# Mutating a nanobody against a DUF4388 protein

The target is a DUF4388 domain-containing protein from unclassified Planctomycetota.

Target sequence: MPTLTRTAPALALDTEALYDLLMTAQTADKVTLLFRDGRILTGALLFNHFKGTGRLINVEEESSLDFAIGELRDVKL

Starting nanobody, numbered sequentially along its chain: QLQLVESGGGLVQAGGSMRLSCAASRNIGGLNMGWHRQAPGKQRELVAKILLLGTRYADSVKGRFTISRDNTKNTVYLQMNSLKVEDTAVYYCAAGDPETFKFYWGQGTQVTVSS

The predicted pose of the binder on its target:
Amino acid sequence: MPTLTRTAPALALDTEALYDLLMTAQTADKVTLLFRDGRILTGALLFNHFKGTGRLINVEEESSLDFAIGELRDVKL
Amino acid sequence: QLQLVESGGGLVQAGGSMRLSCAASRNIGGLNMGWHRQAPGKQRELVAKILLLGTRYADSVKGRFTISRDNTKNTVYLQMNSLKVEDTAVYYCAAGDPETFKFYWGQGTQVTVSS
């Protein structure tokens, strides 16, 4: 019988795949970031591709979050 | 620390053309530049943006609007062709700085398309 996997974390994309998604996501109106710690946040993206860091901006709530690419599991457009 | 001033708006007949300009107070190289618009009673929406890696347009304006930039003049343009009444809105220039993560808005310019 397969043991439960509902506590297993979702597999993270590797750094190269995340980088490619973030480069593409810069042209999107909004992006959704899935964090390794389980947070899921949506907003406008500013991405510094030299440093591998970014800011996700929720204009409607006047809030923002800074992140490093290593904190991410996935990026959805 | 960055000021954006839109110009070129006004009244235009449907089917006509108009070019908006956005003058920046300093060098815009490396910035993510864009145009947004807000029609009465609606949320502000992205119209077009331009960054080093490319451009993006809202589906409603593809093929009719063109964003461009002249870094030597610190200016971004929006060429609007085949204008429709539904393009009536206040158009805002926007800039995002991926190094400082600051985001800037202009004061807006009114575009009114009459039938």

Every structure and every gain or loss of binding here comes from computation, and none has been checked by experiment.

## The binder's CDR2 and CDR3 loops

What is K49S+K102F likely to do to binding? Likely diminish it. This trial removes two positive charges from the binder, putting a small serine in CDR2 and an aromatic ring in CDR3. Neither the variant nor the starting design can be placed reliably on the target, so contacts cannot explain the loss. The starting design remains the baseline, the best design so far, on which each trial builds.

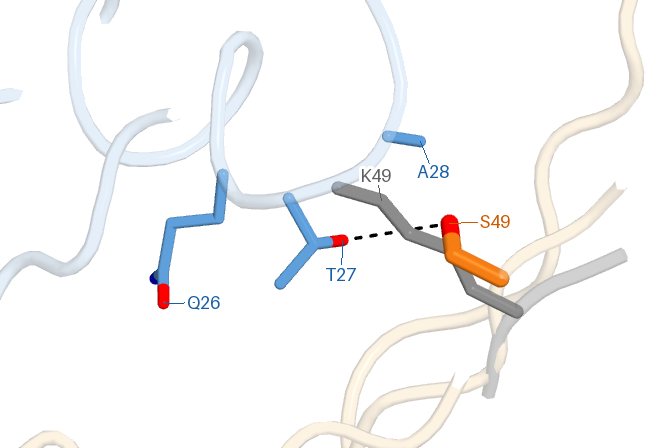
K49S is shown near target Gln26, Thr27 and Ala28, with the old side chain gray, the new one orange and target residues blue. Only one of the repeated predictions is pictured each time, with dashes for its possible hydrogen bonds; the text counts only contacts that most of the models share.

Is the K49N+F101E variant expected to keep, gain or lose binding? It is likely to lose binding. Binder Lys49 becomes a shorter, neutral amide, and Phe101 in CDR3 becomes an acid. The binding mode stays uncertain, and the two effects cannot be separated. Both mutations are dropped.

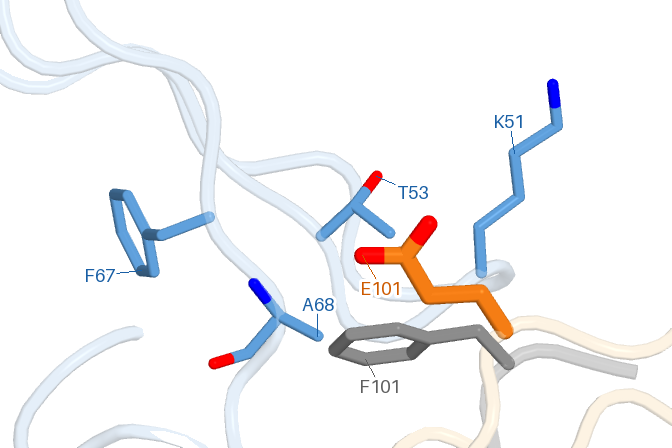
F101E is shown near target Lys51, Thr53, Phe67 and Ala68, with the old binder laid onto the new pose.

Which direction does predicted affinity move with L52I+P98G? Downward. Isoleucine shifts a side-chain branch closer to the CDR2 backbone, while glycine removes proline's constraint on CDR3. A floppier loop could be costly, but there is no dependable structure to test that idea. The baseline stands.

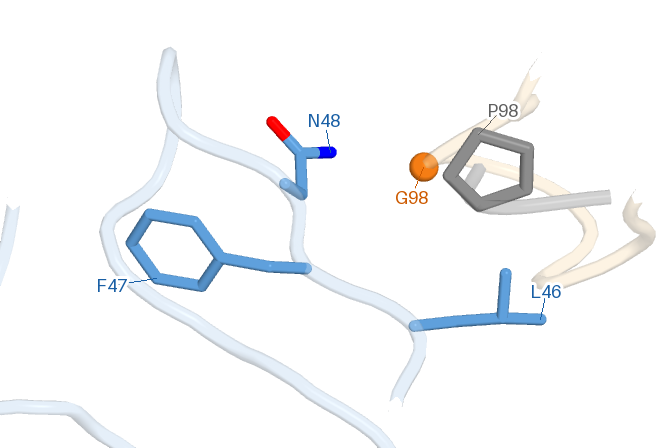
P98G is shown with target Leu46, Phe47 and Asn48.

Tighter or looser binding after D97E? Looser, by prediction. This CDR3 mutation keeps the negative charge and extends it by one methylene group. The complex remains unresolved, leaving the cause unknown, and the binder keeps Asp97.

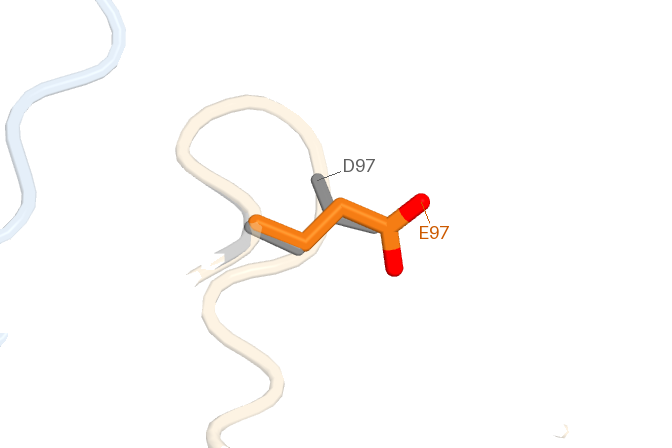
D97E is shown with no target residue near enough to draw.

What is L53F+D97W likely to do to binding? Likely weaken it. Each loop gains an aromatic ring, and CDR3 loses a charge. Large hydrophobic groups help when they have a matching surface to cover, but no clear fit emerges here. Neither is kept.

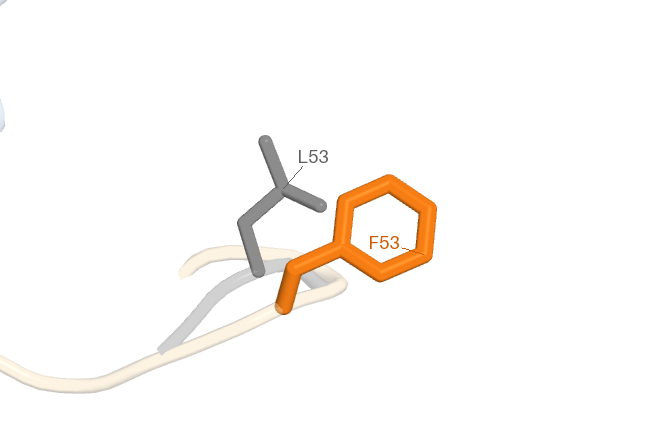
L53F is shown with the old binder laid onto the new pose and no target residue within drawing range.

Should the K49P variant keep, gain or lose binding? It is expected to lose binding. Proline removes both the charged amine of binder Lys49 and its backbone hydrogen-bond donor. Without a settled pose, either could be responsible. Lysine stays.

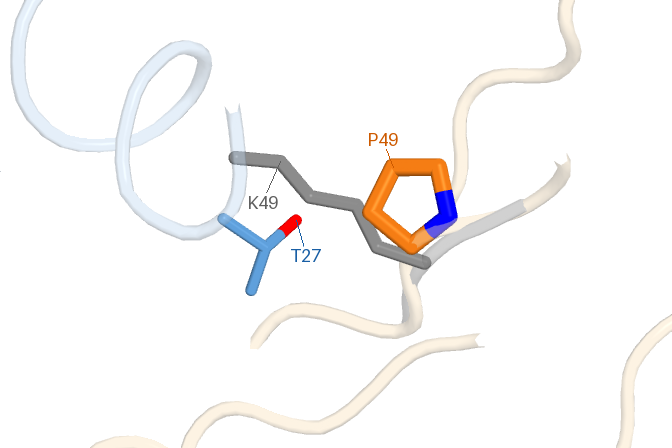
K49P is shown near target Thr27, with the old binder laid onto the new pose.

Which way does modelled affinity move with F101E alone? Downward. The interface is again undefined, but this trial isolates one mutation from an earlier pair: replacing the binder's hydrophobic Phe101 with an acid is unfavorable even with Lys49 intact. The baseline is unchanged.

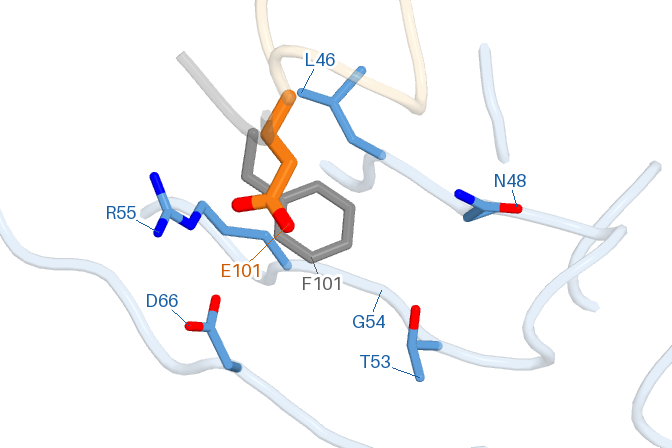
F101E is shown among target Leu46, Asn48, Thr53, Gly54, Arg55 and Asp66.

Tighter or looser binding after K49F? Looser is the prediction, still with no trustworthy contacts to inspect. Serine, asparagine, proline and phenylalanine at binder position 49 have now all appeared in poorer variants, the latter two on their own. This suggests that lysine's reach or charge is useful, and it is retained.

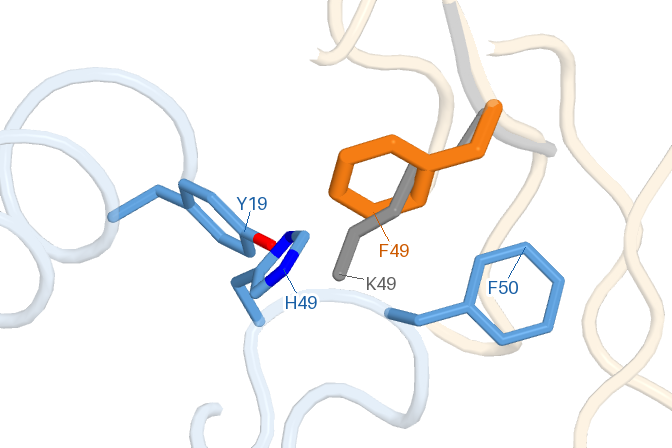
K49F is shown near target Tyr19, His49 and Phe50, with the old binder laid onto the new pose.

## Binder position 101 in CDR3

What is F101Y likely to do to binding? Likely reduce it. Tyrosine keeps the ring and adds a hydroxyl, yet the binder still finds no definite position on the target. Contacts offer no explanation, and the mutation is discarded.

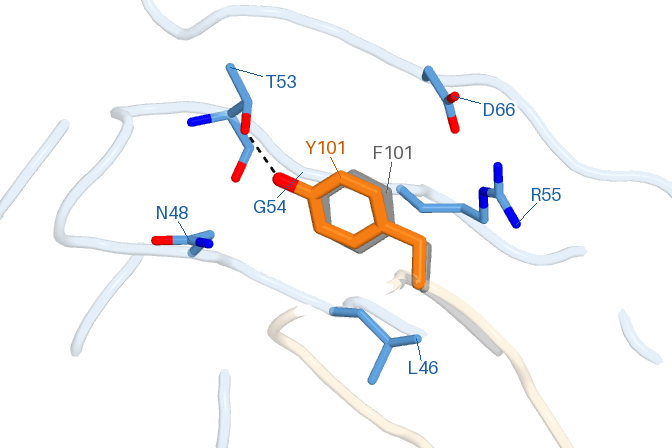
F101Y is shown among target Leu46, Asn48, Thr53, Gly54, Arg55 and Asp66.

Is the F101L variant expected to keep, gain or lose binding? It is likely to gain a great deal. Where phenylalanine gives no reliable complex, leucine gives a well-defined one. Binder Leu101 rests against Leu46, Gly54 and Arg55 on the target's strands and makes a backbone hydrogen bond to Arg55.

Because target Gly54 has no side chain, it plausibly leaves a small hollow between its larger neighbors. A branched aliphatic group may fit there better than a broad ring or an acid, letting the backbones approach each other. F101L enters the baseline.

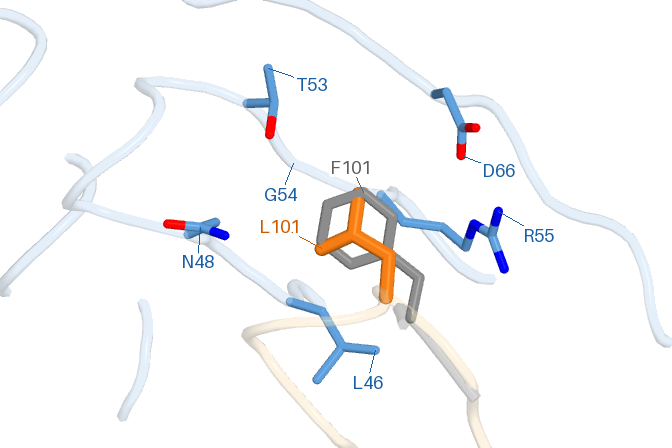
F101L is shown among target Leu46, Asn48, Thr53, Gly54, Arg55 and Asp66.

## The target's helix and neighboring strands

Which direction does predicted affinity move with L53I+K102G? Sharply upward. Binder Leu53 lies against Gln26 in the target's helix, whereas Ile53 lies against Thr27, and binder Leu51 gives up its own contact with Thr27. Binder position 102 only grazes target Leu46 and Arg55, as either lysine or glycine.

Isoleucine may suit the helix surface better, and removing lysine may ease repulsion from the positive target Arg55. The trial cannot divide the credit, and both mutations are carried forward.

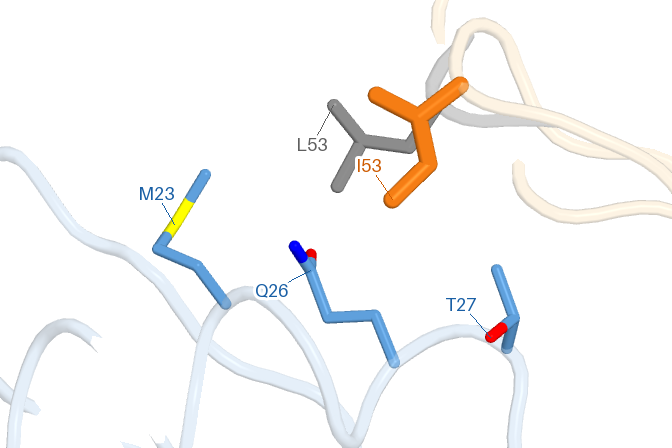
L53I is shown with target Met23, Gln26 and Thr27.

Tighter or looser binding after L101W? Far looser, by prediction. The baseline's Leu101 contacts target Leu46, Gly54 and Arg55, but with tryptophan the complex is no longer well defined. Together with the phenylalanine and tyrosine results, this suggests that the site accommodates aromatic rings poorly, however hydrophobic they are. Leucine stays.

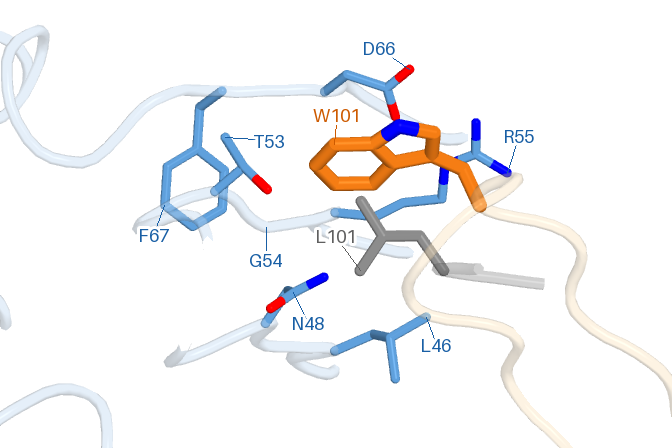
L101W is shown among target Leu46, Asn48, Thr53, Gly54, Arg55, Asp66 and Phe67.

What is P98M+G102Q likely to do to binding? Likely diminish it greatly. Binder Pro98 brushes target Leu46, Phe47 and Asn48, and methionine makes similarly faint contact with Gln26, Phe47 and Asn48. Binder Gln102 skims the same target residues as glycine. The larger side chains thus add no firm packing, while binder Ile53 loses its contact with target Thr27. Altering CDR3 may shift how CDR2 sits, though neither mutation can be singled out. Both are dropped.

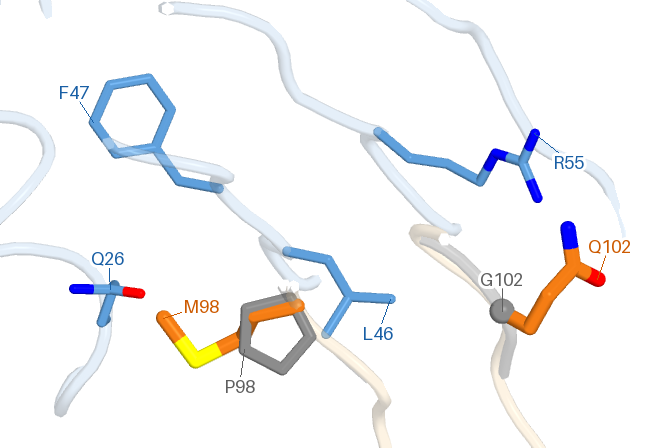
P98M+G102Q is shown with target Gln26, Leu46, Phe47 and Arg55.

## The surface around target Leu46

Should the L52N+F103W variant keep, gain or lose binding? It is expected to gain binding. Binder position 52 has no consistent target contact before or after. At binder position 103, tryptophan covers target Leu46 and Ile57, as phenylalanine does. Its larger ring may bury these hydrophobic side chains more fully, while asparagine may suit a position outside the interface. Either could contribute, and both join the baseline.

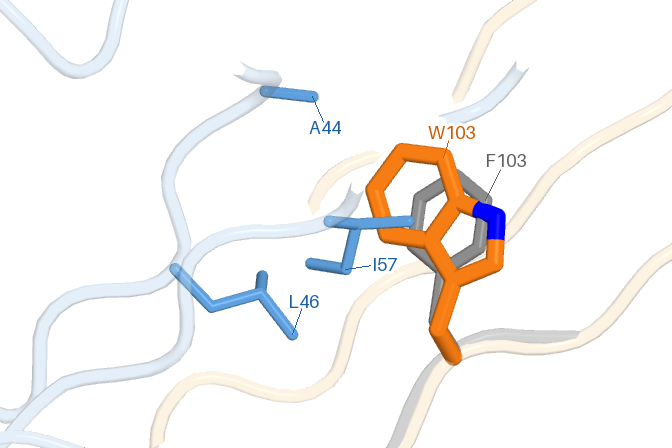
F103W is shown with target Ala44, Leu46 and Ile57.

Which way does modelled affinity move with E99Y+L101R? Steeply downward. In the baseline, binder Glu99 makes a backbone hydrogen bond to target Asn48, and binder Leu101 sits against target Leu46, Gly54 and Arg55. The variant cannot be placed with confidence. A long, positive arginine beside target Arg55 is a plausible cause, although the tyrosine may share the blame. Neither is adopted.

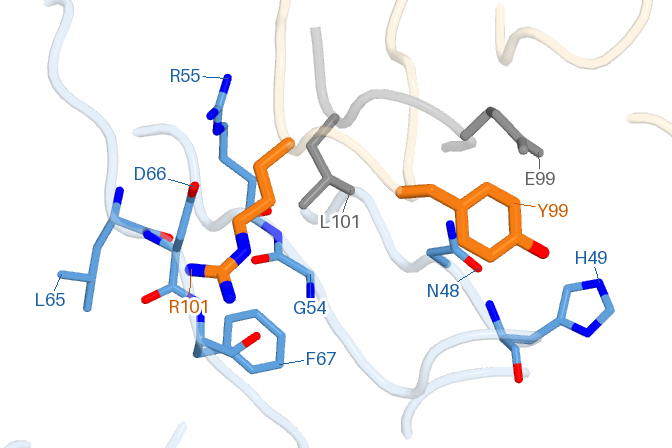
E99Y+L101R is shown laid onto the earlier design's pose, near target residues including Asn48, Gly54, Arg55 and Asp66.

Tighter or looser binding after P98S+W103Y? Looser is the prediction. Binder Ser98 trades proline's light contacts for a hydrogen bond to target Gln26, and binder Tyr103 still meets target Leu46 and Ile57. A new hydrogen bond need not be a net gain, since it replaces bonds to water. Here it may also be outweighed by a more flexible loop or a smaller, more polar ring. The baseline holds.

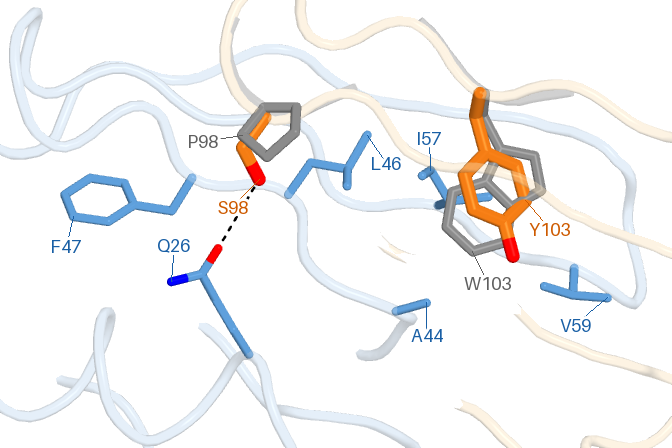
P98S+W103Y is shown with target Gln26, Ala44, Leu46, Phe47, Ile57 and Val59.

What is K49N+L101D likely to do to binding? Likely weaken it severely. In the baseline, binder Lys49 hydrogen-bonds to the backbone of target Gln26 and Ala28 and lies along Thr27, while binder Leu101 engages the strands. The variant has no dependable pose.

Lysine's amine suits the exposed carbonyls at a helix end, and asparagine lacks both its reach and its charge. Aspartate probably makes a poor substitute for leucine's nonpolar packing, even near target Arg55. With both sites altered at once, their shares of the loss are unknown. The pair is rejected.

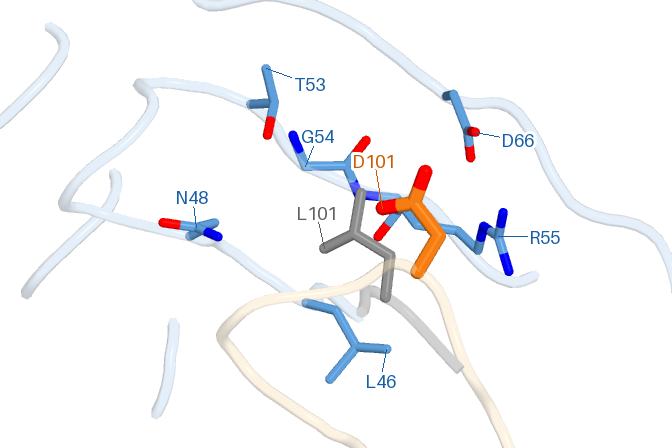
L101D is shown laid onto the earlier design's pose, among target Leu46, Asn48, Thr53, Gly54, Arg55 and Asp66.

Is the G96A+P98A variant expected to keep, gain or lose binding? It is likely to lose a great deal. Binder Ala96 presses on target Leu46, which glycine only grazes, and binder Trp103 gains contact with target Ala44. Binder Ala98 still brushes target Phe47 and Asn48 but no longer Leu46. These contacts do not explain so large a loss. Glycine and proline have unusual backbone preferences, so replacing them may disfavor the loop's bound shape. Both original residues stay.

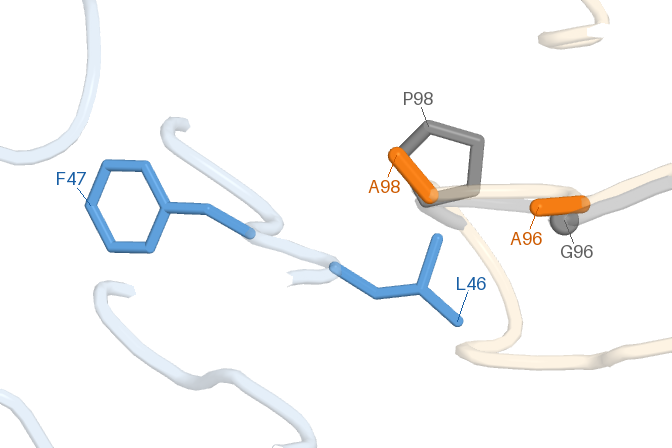
G96A+P98A is shown with target Leu46 and Phe47.

## The whole interface

The best design overall carries L52N+L53I+F101L+K102G+F103W. It is predicted to bind far better than the starting design, with a confidently modelled interface.

Final sequence: QLQLVESGGGLVQAGGSMRLSCAASRNIGGLNMGWHRQAPGKQRELVAKILNIGTRYADSVKGRFTISRDNTKNTVYLQMNSLKVEDTAVYYCAAGDPETLGWYWGQGTQVTVSS

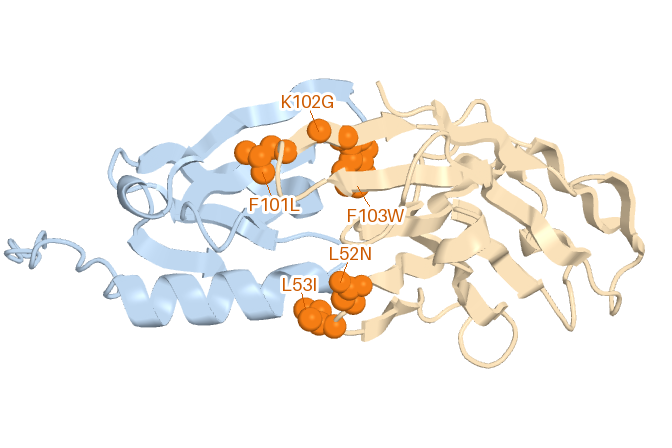
The final complex is shown with the target pale blue, the binder pale orange and the side chains that differ from the start as orange spheres.

On the target's strands, the predictions favor a compact, branched hydrophobic side chain at binder position 101. Leucine, set against target Leu46, Gly54 and Arg55, is the only improvement isolated by a single mutation. They also favor a large aromatic at binder position 103, over target Leu46 and Ile57, although the evidence for tryptophan comes from paired mutations. Backbone hydrogen bonds link binder Glu99 and Leu101 to target Asn48 and Arg55, respectively.

At the end of the target's helix, the predictions favor the long, positive hydrogen-bond donor of binder Lys49, accompanied by aliphatic Leu51 and Ile53 against target Gln26 and Thr27. Further contacts, untested by mutation, complete the modelled interface: binder Arg56 meets target Ala28, and in the framework, binder Leu46 meets target Asp29, binder Arg44 and Trp105 meet target Val59, and binder Gln43 meets target Glu60.

In the binder, the predictions argue against aromatic or charged residues at position 101 and against replacing Lys49. More tentatively, since these changes come only in pairs, they favor keeping Gly96, Pro98 and Gly102, which touch the target lightly but may give CDR3 the shape it needs.